The starting design was an antibody Fv modelled against a DUF2442 domain-containing protein from Phaeodactylibacter sp., with both chains resting on one face of the target.

Target sequence: MGIPLFLKIASIESIEGYTVRLKFNNGEVRAVDFQQFFSRERKYERTLLEDFEKFSQMEVVNGTLTWLCLGITIKDDQGREGFYAFNIDPRKLYDFGAPGEEVG

Starting design: VH: QVQLVQSGAEVKKPGASVKVSCKASGYTFTSYGMSWVRQAPGQGLEWMGVILPNGETRYAQKLQGRVTMTTDTSTSTAYMELRSLRSDDTAVYYCARRLGSRSDVWGQGTTVTVSS VL: DIQMTQSPSSLSASVGDRVTITCRASEDIKLTLSWYQQKPGKAPKLLIYAASFLHTGVPSRFSGSGSGTDFTLTISSLQPEDFATYYCQQTYSGYTFGQGTKLEIK

Predicted complex (target, then binder):
Amino acid sequence: MGIPLFLKIASIESIEGYTVRLKFNNGEVRAVDFQQFFSRERKYERTLLEDFEKFSQMEVVNGTLTWLCLGITIKDDQGREGFYAFNIDPRKLYDFGAPGEEVG
Amino acid sequence: QVQLVQSGAEVKKPGASVKVSCKASGYTFTSYGMSWVRQAPGQGLEWMGVILPNGETRYAQKLQGRVTMTTDTSTSTAYMELRSLRSDDTAVYYCARRLGSRSDVWGQGTTVTVSS
Amino acid sequence: DIQMTQSPSSLSASVGDRVTITCRASEDIKLTLSWYQQKPGKAPKLLIYAASFLHTGVPSRFSGSGSGTDFTLTISSLQPEDFATYYCQQTYSGYTFGQGTKLEIK
């Protein structure tokens, strides 16, 4: 099975500590060790490494892995605010992850 | 068929403890947290606490010291124990699977009645 | 603990009406807001998560909006099966519920 041009996460298959198995829209499952994927030099990634409760709140939103409790508020030129949650490009997760068996 | 099946109704006296079980099936038990929520007669929903996939727990502030949430991964069962029961602990107790920010699957509820 | 305040506490409406229920958090909860429906004698059912996303199988007449502290659940055309009690819940910290909104048939 080839890698689709627009790779998306279909579901979170398991959370075992900081190792997460993700199913992608190509049918493959990848195991990602977030202790290795995240950098403590980056604010949100450090927050997630230090707070498992927040880490465990990951969700799939529009095919990306997203943390709704983290992000930035940006004002446009007319003073309107929007909240933009921290998310991770599924291709980065796929490329970093190791092949894994579907759980469950 | 994700399913949560809870233990049966209990009648307790003030000062006793109760331990409610919640058996999960149809999914990888260790991949999701489990929340416990109660509802007194005629009242709204009250969050009691959560046990996370790594075993960490978070309890509602008013229940700190009286509640313990555990899991047995070999039987895919979550437990909630409430100690030092009072009459205002009379409620229906629910377990609910936590997926991200949501409780997507709920048990059928366990009625606990505390009366002298 | 973060306090969640729903408005109104109850309302009466007719089939076909547009209904709006609001939920206000005592502090910024970002997008960590869910809506639940509960009928008498039944466990709650998830309707909306992440403030605005419909849970699987929920009819499109339900919609949610908001972020931060102010959130809204809307039913665009009320159906007989929608008469129930509705709860918001935040999962930012402490996971508290609103006090509920009872929706009754007029």

Numbering runs sequentially along each chain. Binder residues are marked HC (heavy chain) or LC (light chain), and unmarked residues are the target's. The HC loops lay against S14, I15, F52 and E53 and reached across to E59, while the LC loops covered a hydrophobic patch formed by L68, C69 and F83. All the structures and outcomes here come from prediction, and none was measured.

Round 1 tried HC R102K in CDR-H3, where the arginine formed a salt bridge with E59. The design ranked level with the baseline, which stayed in place. The lysine found no stable partner, suggesting that this bridge contributed little.

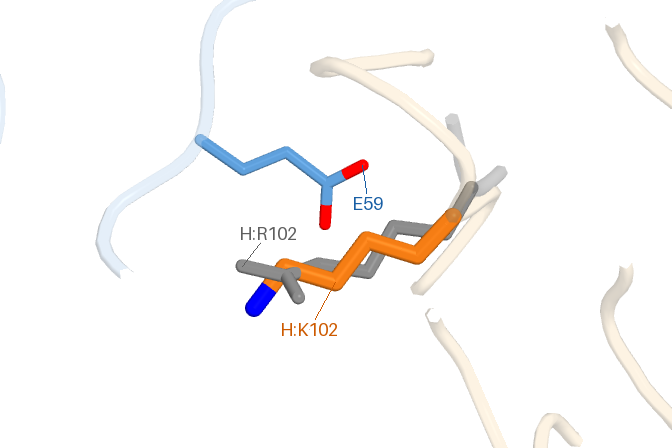
HC R102K beside E59, with the old side chain in gray, the new one in orange and the target in blue. The close-ups each come from a single predicted structure, whose polar contacts are dashed; only those that persist from model to model count as bonds in the text.

In round 2, HC N54T replaced a CDR-H2 asparagine that leaned on F52. Computed binding went down. Threonine still touched F52, but neighbouring HC P53 no longer did. Round 1 had lost that same contact without penalty, so the likelier problem was a side chain that branches right beside the backbone, which can strain a turn.

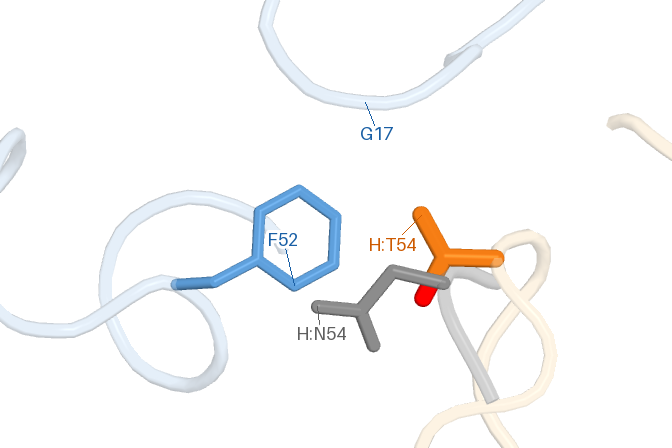
HC N54T near G17 and F52.

Round 3 turned to HC S101N. This CDR-H3 serine hydrogen-bonded to E59 through both its backbone and its side chain. The variant ranked higher and became the baseline. Asparagine kept those bonds, added one to the Q57 backbone and nestled against Q57 and L68, while LC L31 gained a backbone bond to L68. The longer, neutral amide probably bridged parts of the surface that serine could not span.

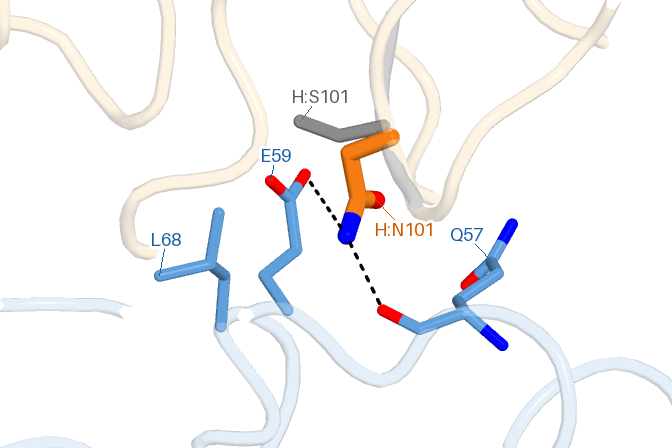
HC S101N among Q57, E59 and L68.

Round 4 combined HC G33S, HC L99P and LC F53Y. The glycine had no lasting contact, the leucine grazed E59, and the phenylalanine sat against V61 and N62. Computed binding went up, and all three substitutions were carried forward. The tyrosine stayed on V61 and hydrogen-bonded to N62, while the serine and proline only brushed S56 and E59, respectively. The added hydroxyl may have helped, though so might stiffer HC loops.

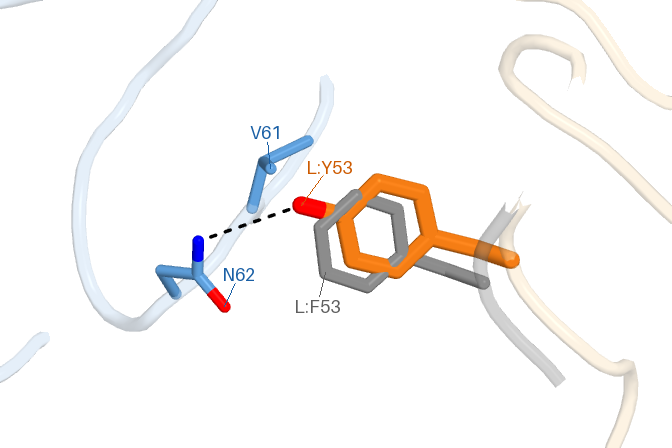
LC F53Y beside V61 and N62.

In round 5, HC Y32A, HC R102K and LC T91S replaced a tyrosine that skimmed I12, the arginine paired with E59, and a threonine whose backbone bonded to Q57. This set ranked higher and became the new baseline. The alanine made no steady contact, the lysine held the salt bridge this time, and the serine kept the Q57 bond. HC S31 slipped off S14, but HC T30 gained a backbone bond to I15, and HC P53 settled against that residue too. Removing the bulky ring may have let the loops reseat, although its effect was not isolated.

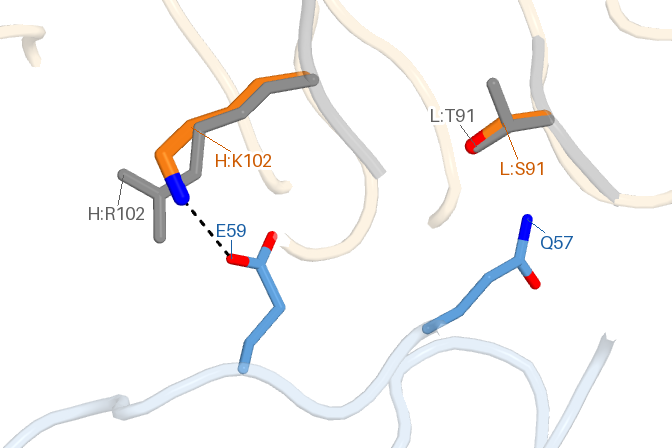
HC R102K and LC T91S with Q57 and E59.

Round 6 brought HC S31D, LC T32L and LC Y95R. The serine lightly touched the I12–I15 strand, the threonine rested on L68 and C69, and the tyrosine hydrogen-bonded to E53 and Q57. Computed binding went down sharply. Aspartate and leucine kept similar contacts, and arginine traded the tyrosine's bonds for a salt bridge with E53. Meanwhile, HC N101 lost its hold on E59 and L68, and HC K102 lost its bridge. The larger leucine may have crowded CDR-H3.

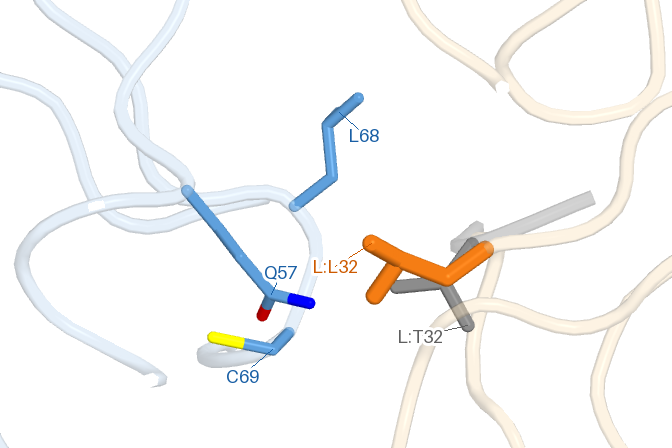
LC T32L against Q57, L68 and C69.

HC S31D appeared again in round 7, with HC N101D and LC Y53V. The serine grazed the strand, the asparagine linked Q57, E59 and L68, and the tyrosine engaged V61 and N62. The design ranked far lower. HC D31 still only brushed the target, and the valine fell out of contact. HC D101 lost the Q57 bond and put a negative charge next to E59, making repulsion a plausible part of the cost.

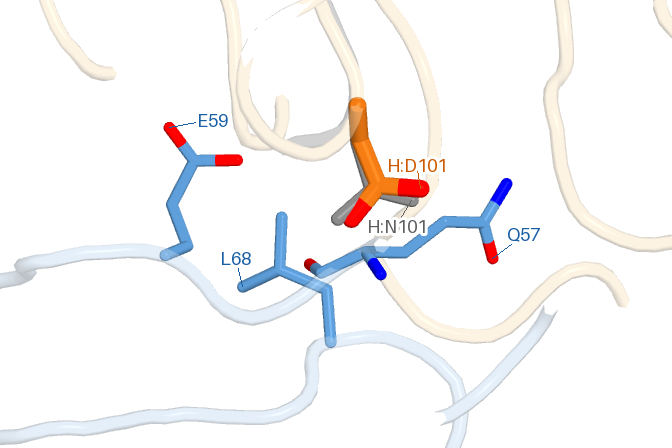
HC N101D near Q57, E59 and L68.

Round 8 tested HC R58H, LC A50V and LC Y92D, at positions that formed a salt bridge with E53, lay on L68 and lay on C69, respectively. A large drop in computed binding followed. Histidine offered E53 a hydrogen bond in place of the bridge, valine pressed on E59 as well as L68, and aspartate hardly reached K54 or C69. CDR-L1 also lost its C69 contacts and its backbone bond to L68. Weaker charge pairing and a disturbed hydrophobic patch could both have contributed.

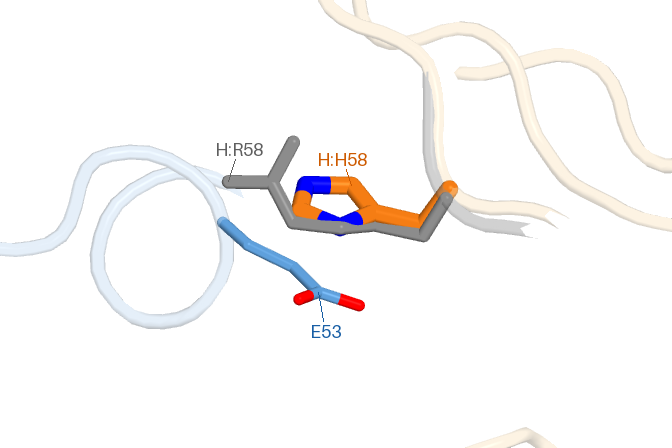
HC R58H facing E53.

Round 9 made the single substitution HC L52I, at a CDR-H2 leucine tucked against F52 and E53. It ranked lower. Isoleucine touched the same residues, and LC Y92 even gained a backbone bond to K54, so the contacts do not explain the result. Leucine's shape may simply have fitted better.

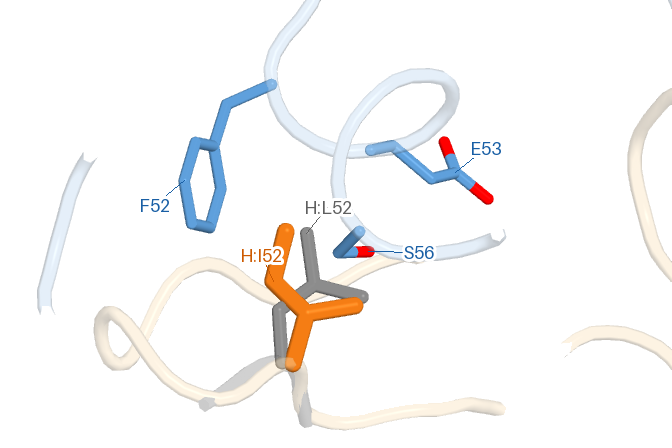
HC L52I beside F52, E53 and S56.

Round 10 introduced tyrosines through HC T30Y, LC K30Y and LC S91Y. The threonine and serine made backbone bonds to I15 and Q57, respectively, and the lysine lay across C69 and F83. Computed binding went down steeply. LC Y30 extended to L70 and LC Y91 kept the Q57 bond, but HC Y30 let go of I15, and HC N101 lost E59 and L68. The rings probably shifted the fit in ways that new contacts elsewhere could not offset.

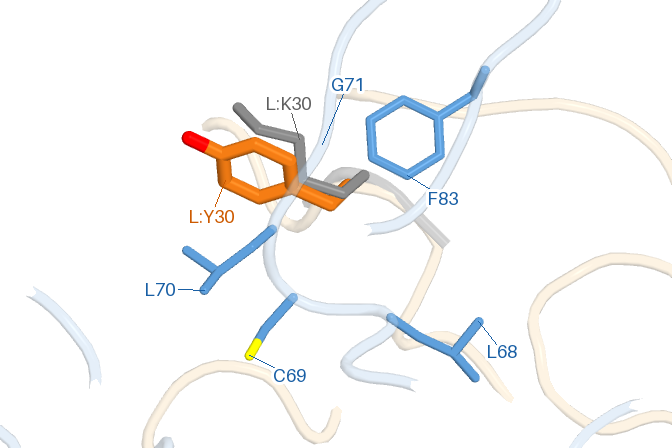
LC K30Y by L68, C69, L70 and F83.

In round 11 came HC N54Q, HC E56A and LC Y49D. The asparagine rested on F52, the glutamate just reached it, and the framework tyrosine lay against E59. The ranking was essentially unchanged, so the baseline stood. Glutamine kept the F52 contact, consistent with that site accepting an amide, and alanine made none. The aspartate sat near the like-charged E59, and the HC K102 bridge disappeared. Either these costs were small or the other substitutions offset them.

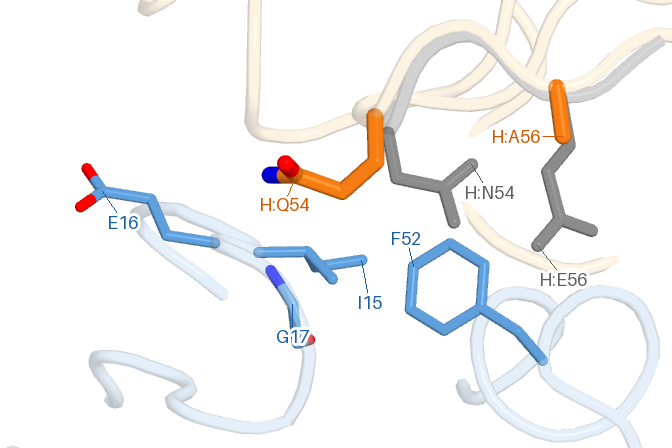
HC N54Q and HC E56A near I15, E16, G17 and F52.

Round 12 tried LC K30W alone, replacing the CDR-L1 lysine on C69 and F83. Computed binding went down. Tryptophan touched the same residues, leaving no clear explanation in the contacts. Lysine may suit this spot because its flexible stem can lie on a hydrophobic surface while its charged tip stays in water.

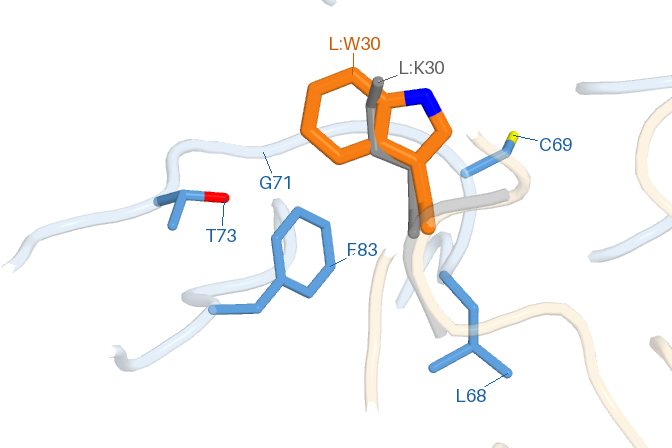
LC K30W near L68, C69, T73 and F83.

Round 13 grouped LC L31I, LC Y49I and LC Y53S. The leucine covered L68 and F83 and bonded to the L68 backbone, LC Y49 touched E59, and LC Y53 met V61 and N62. The design ranked about even and was not adopted. LC I31 kept the packing without the backbone bond, and the other two positions lost contact. Neither tyrosine therefore seemed essential, which cautions against crediting round 4 to the hydroxyl alone.

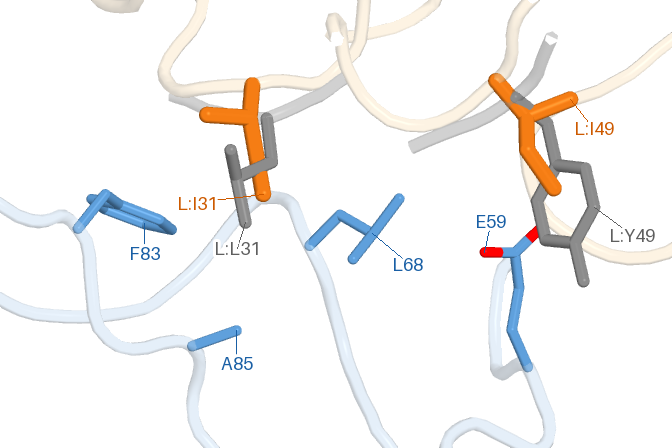
LC L31I and LC Y49I with E59, L68, F83 and A85.

Round 14 applied HC S31D, HC S33R and HC G100V to residues that only brushed the target, at I12–I15, S56 and Q57–E59, respectively. It ranked much lower. Aspartate now lay against E13 and S14, arginine against Q57, and valine against I12, with a backbone bond to V60. However, the backbone bonds from HC T30 to I15 and from HC N101 to E59 were gone. The extra bulk likely displaced loops that had fitted well.

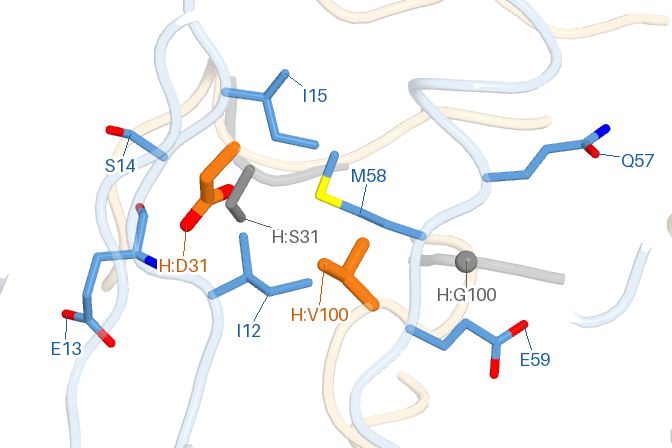
HC S31D and HC G100V between I12–I15 and Q57–E59.

Round 15 tested LC Y92E, at the CDR-L3 tyrosine resting on C69. Computed binding held steady, and the baseline was retained. Glutamate gave up C69 for a salt bridge with K54, apparently an even trade.

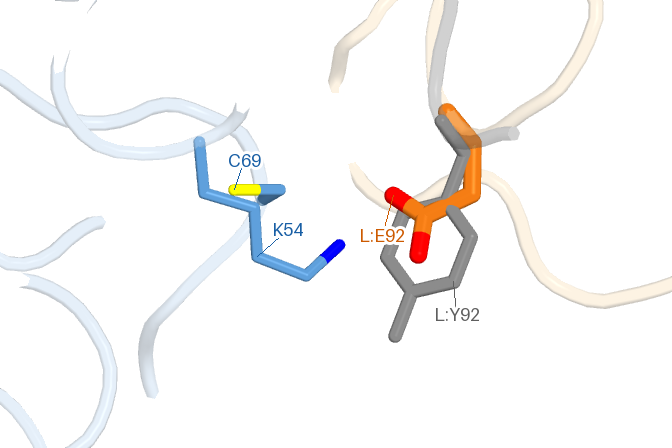
LC Y92E beside K54 and C69.

Round 16 combined HC S31R, HC N54T and LC K30V. The serine skimmed I12–I15, the asparagine touched F52, and the lysine spanned C69 and F83. The variant ranked far below the baseline. Arginine lay along I12 and E13 and bonded to the I12 backbone. Threonine and valine kept their predecessors' contacts, but LC L31 lost its backbone bond to L68. HC N54T had already been unfavorable alone and probably accounted for part of the drop.

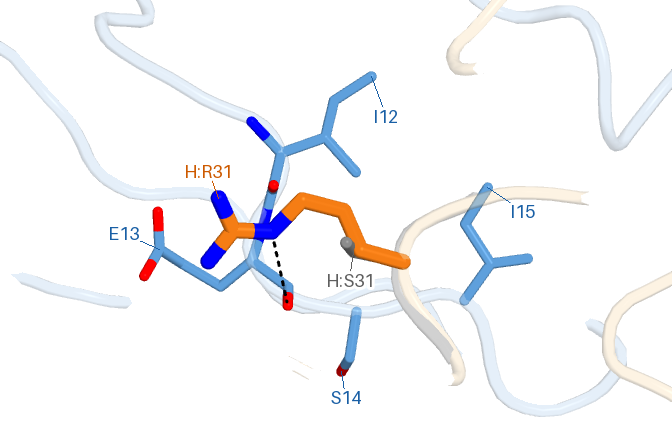
HC S31R along I12, E13, S14 and I15.

The best design overall was the one from round 5, carrying HC Y32A, HC G33S, HC L99P, HC S101N, HC R102K, LC F53Y and LC T91S. It ranked far higher than the start, and its interface was predicted with confidence.

Final design: VH: QVQLVQSGAEVKKPGASVKVSCKASGYTFTSASMSWVRQAPGQGLEWMGVILPNGETRYAQKLQGRVTMTTDTSTSTAYMELRSLRSDDTAVYYCARRPGNKSDVWGQGTTVTVSS VL: DIQMTQSPSSLSASVGDRVTITCRASEDIKLTLSWYQQKPGKAPKLLIYAASYLHTGVPSRFSGSGSGTDFTLTISSLQPEDFATYYCQQSYSGYTFGQGTKLEIK

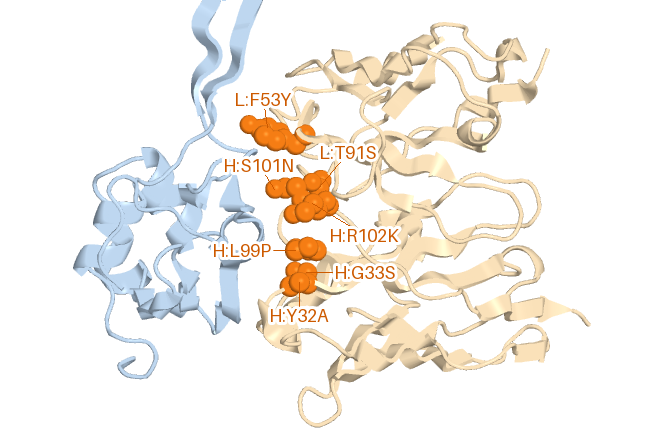
The final complex, with the target in pale blue, the binder in pale orange and the substituted side chains as orange spheres.

The predictions favored a binder centred on Q57, E59 and L68, with a neutral amide at HC 101 linking them. Around that core, they favored leucine at HC 52 and an unbranched amide at HC 54 against F52, along with a backbone bond from HC T30 to I15. E53 was paired with arginine at HC 58 and tyrosine at LC 95, although neither was tested alone. On the L68, C69 and F83 patch, the preferred arrangement was lysine at LC 30, an aliphatic residue at LC 31 and small side chains at LC 32 and LC 50. There was more freedom at HC 102, LC 49, LC 53 and LC 92.

The clearest things to avoid were threonine at HC 54, isoleucine at HC 52 and tryptophan at LC 30, each of which lowered computed binding by itself. Combinations with a charge at HC 31, an acid at HC 101 or extra bulk near the centre also fared badly, though the blame was shared. Overall, the predictions favored modest side chains that let the loops sit close and preserved their backbone hydrogen bonds.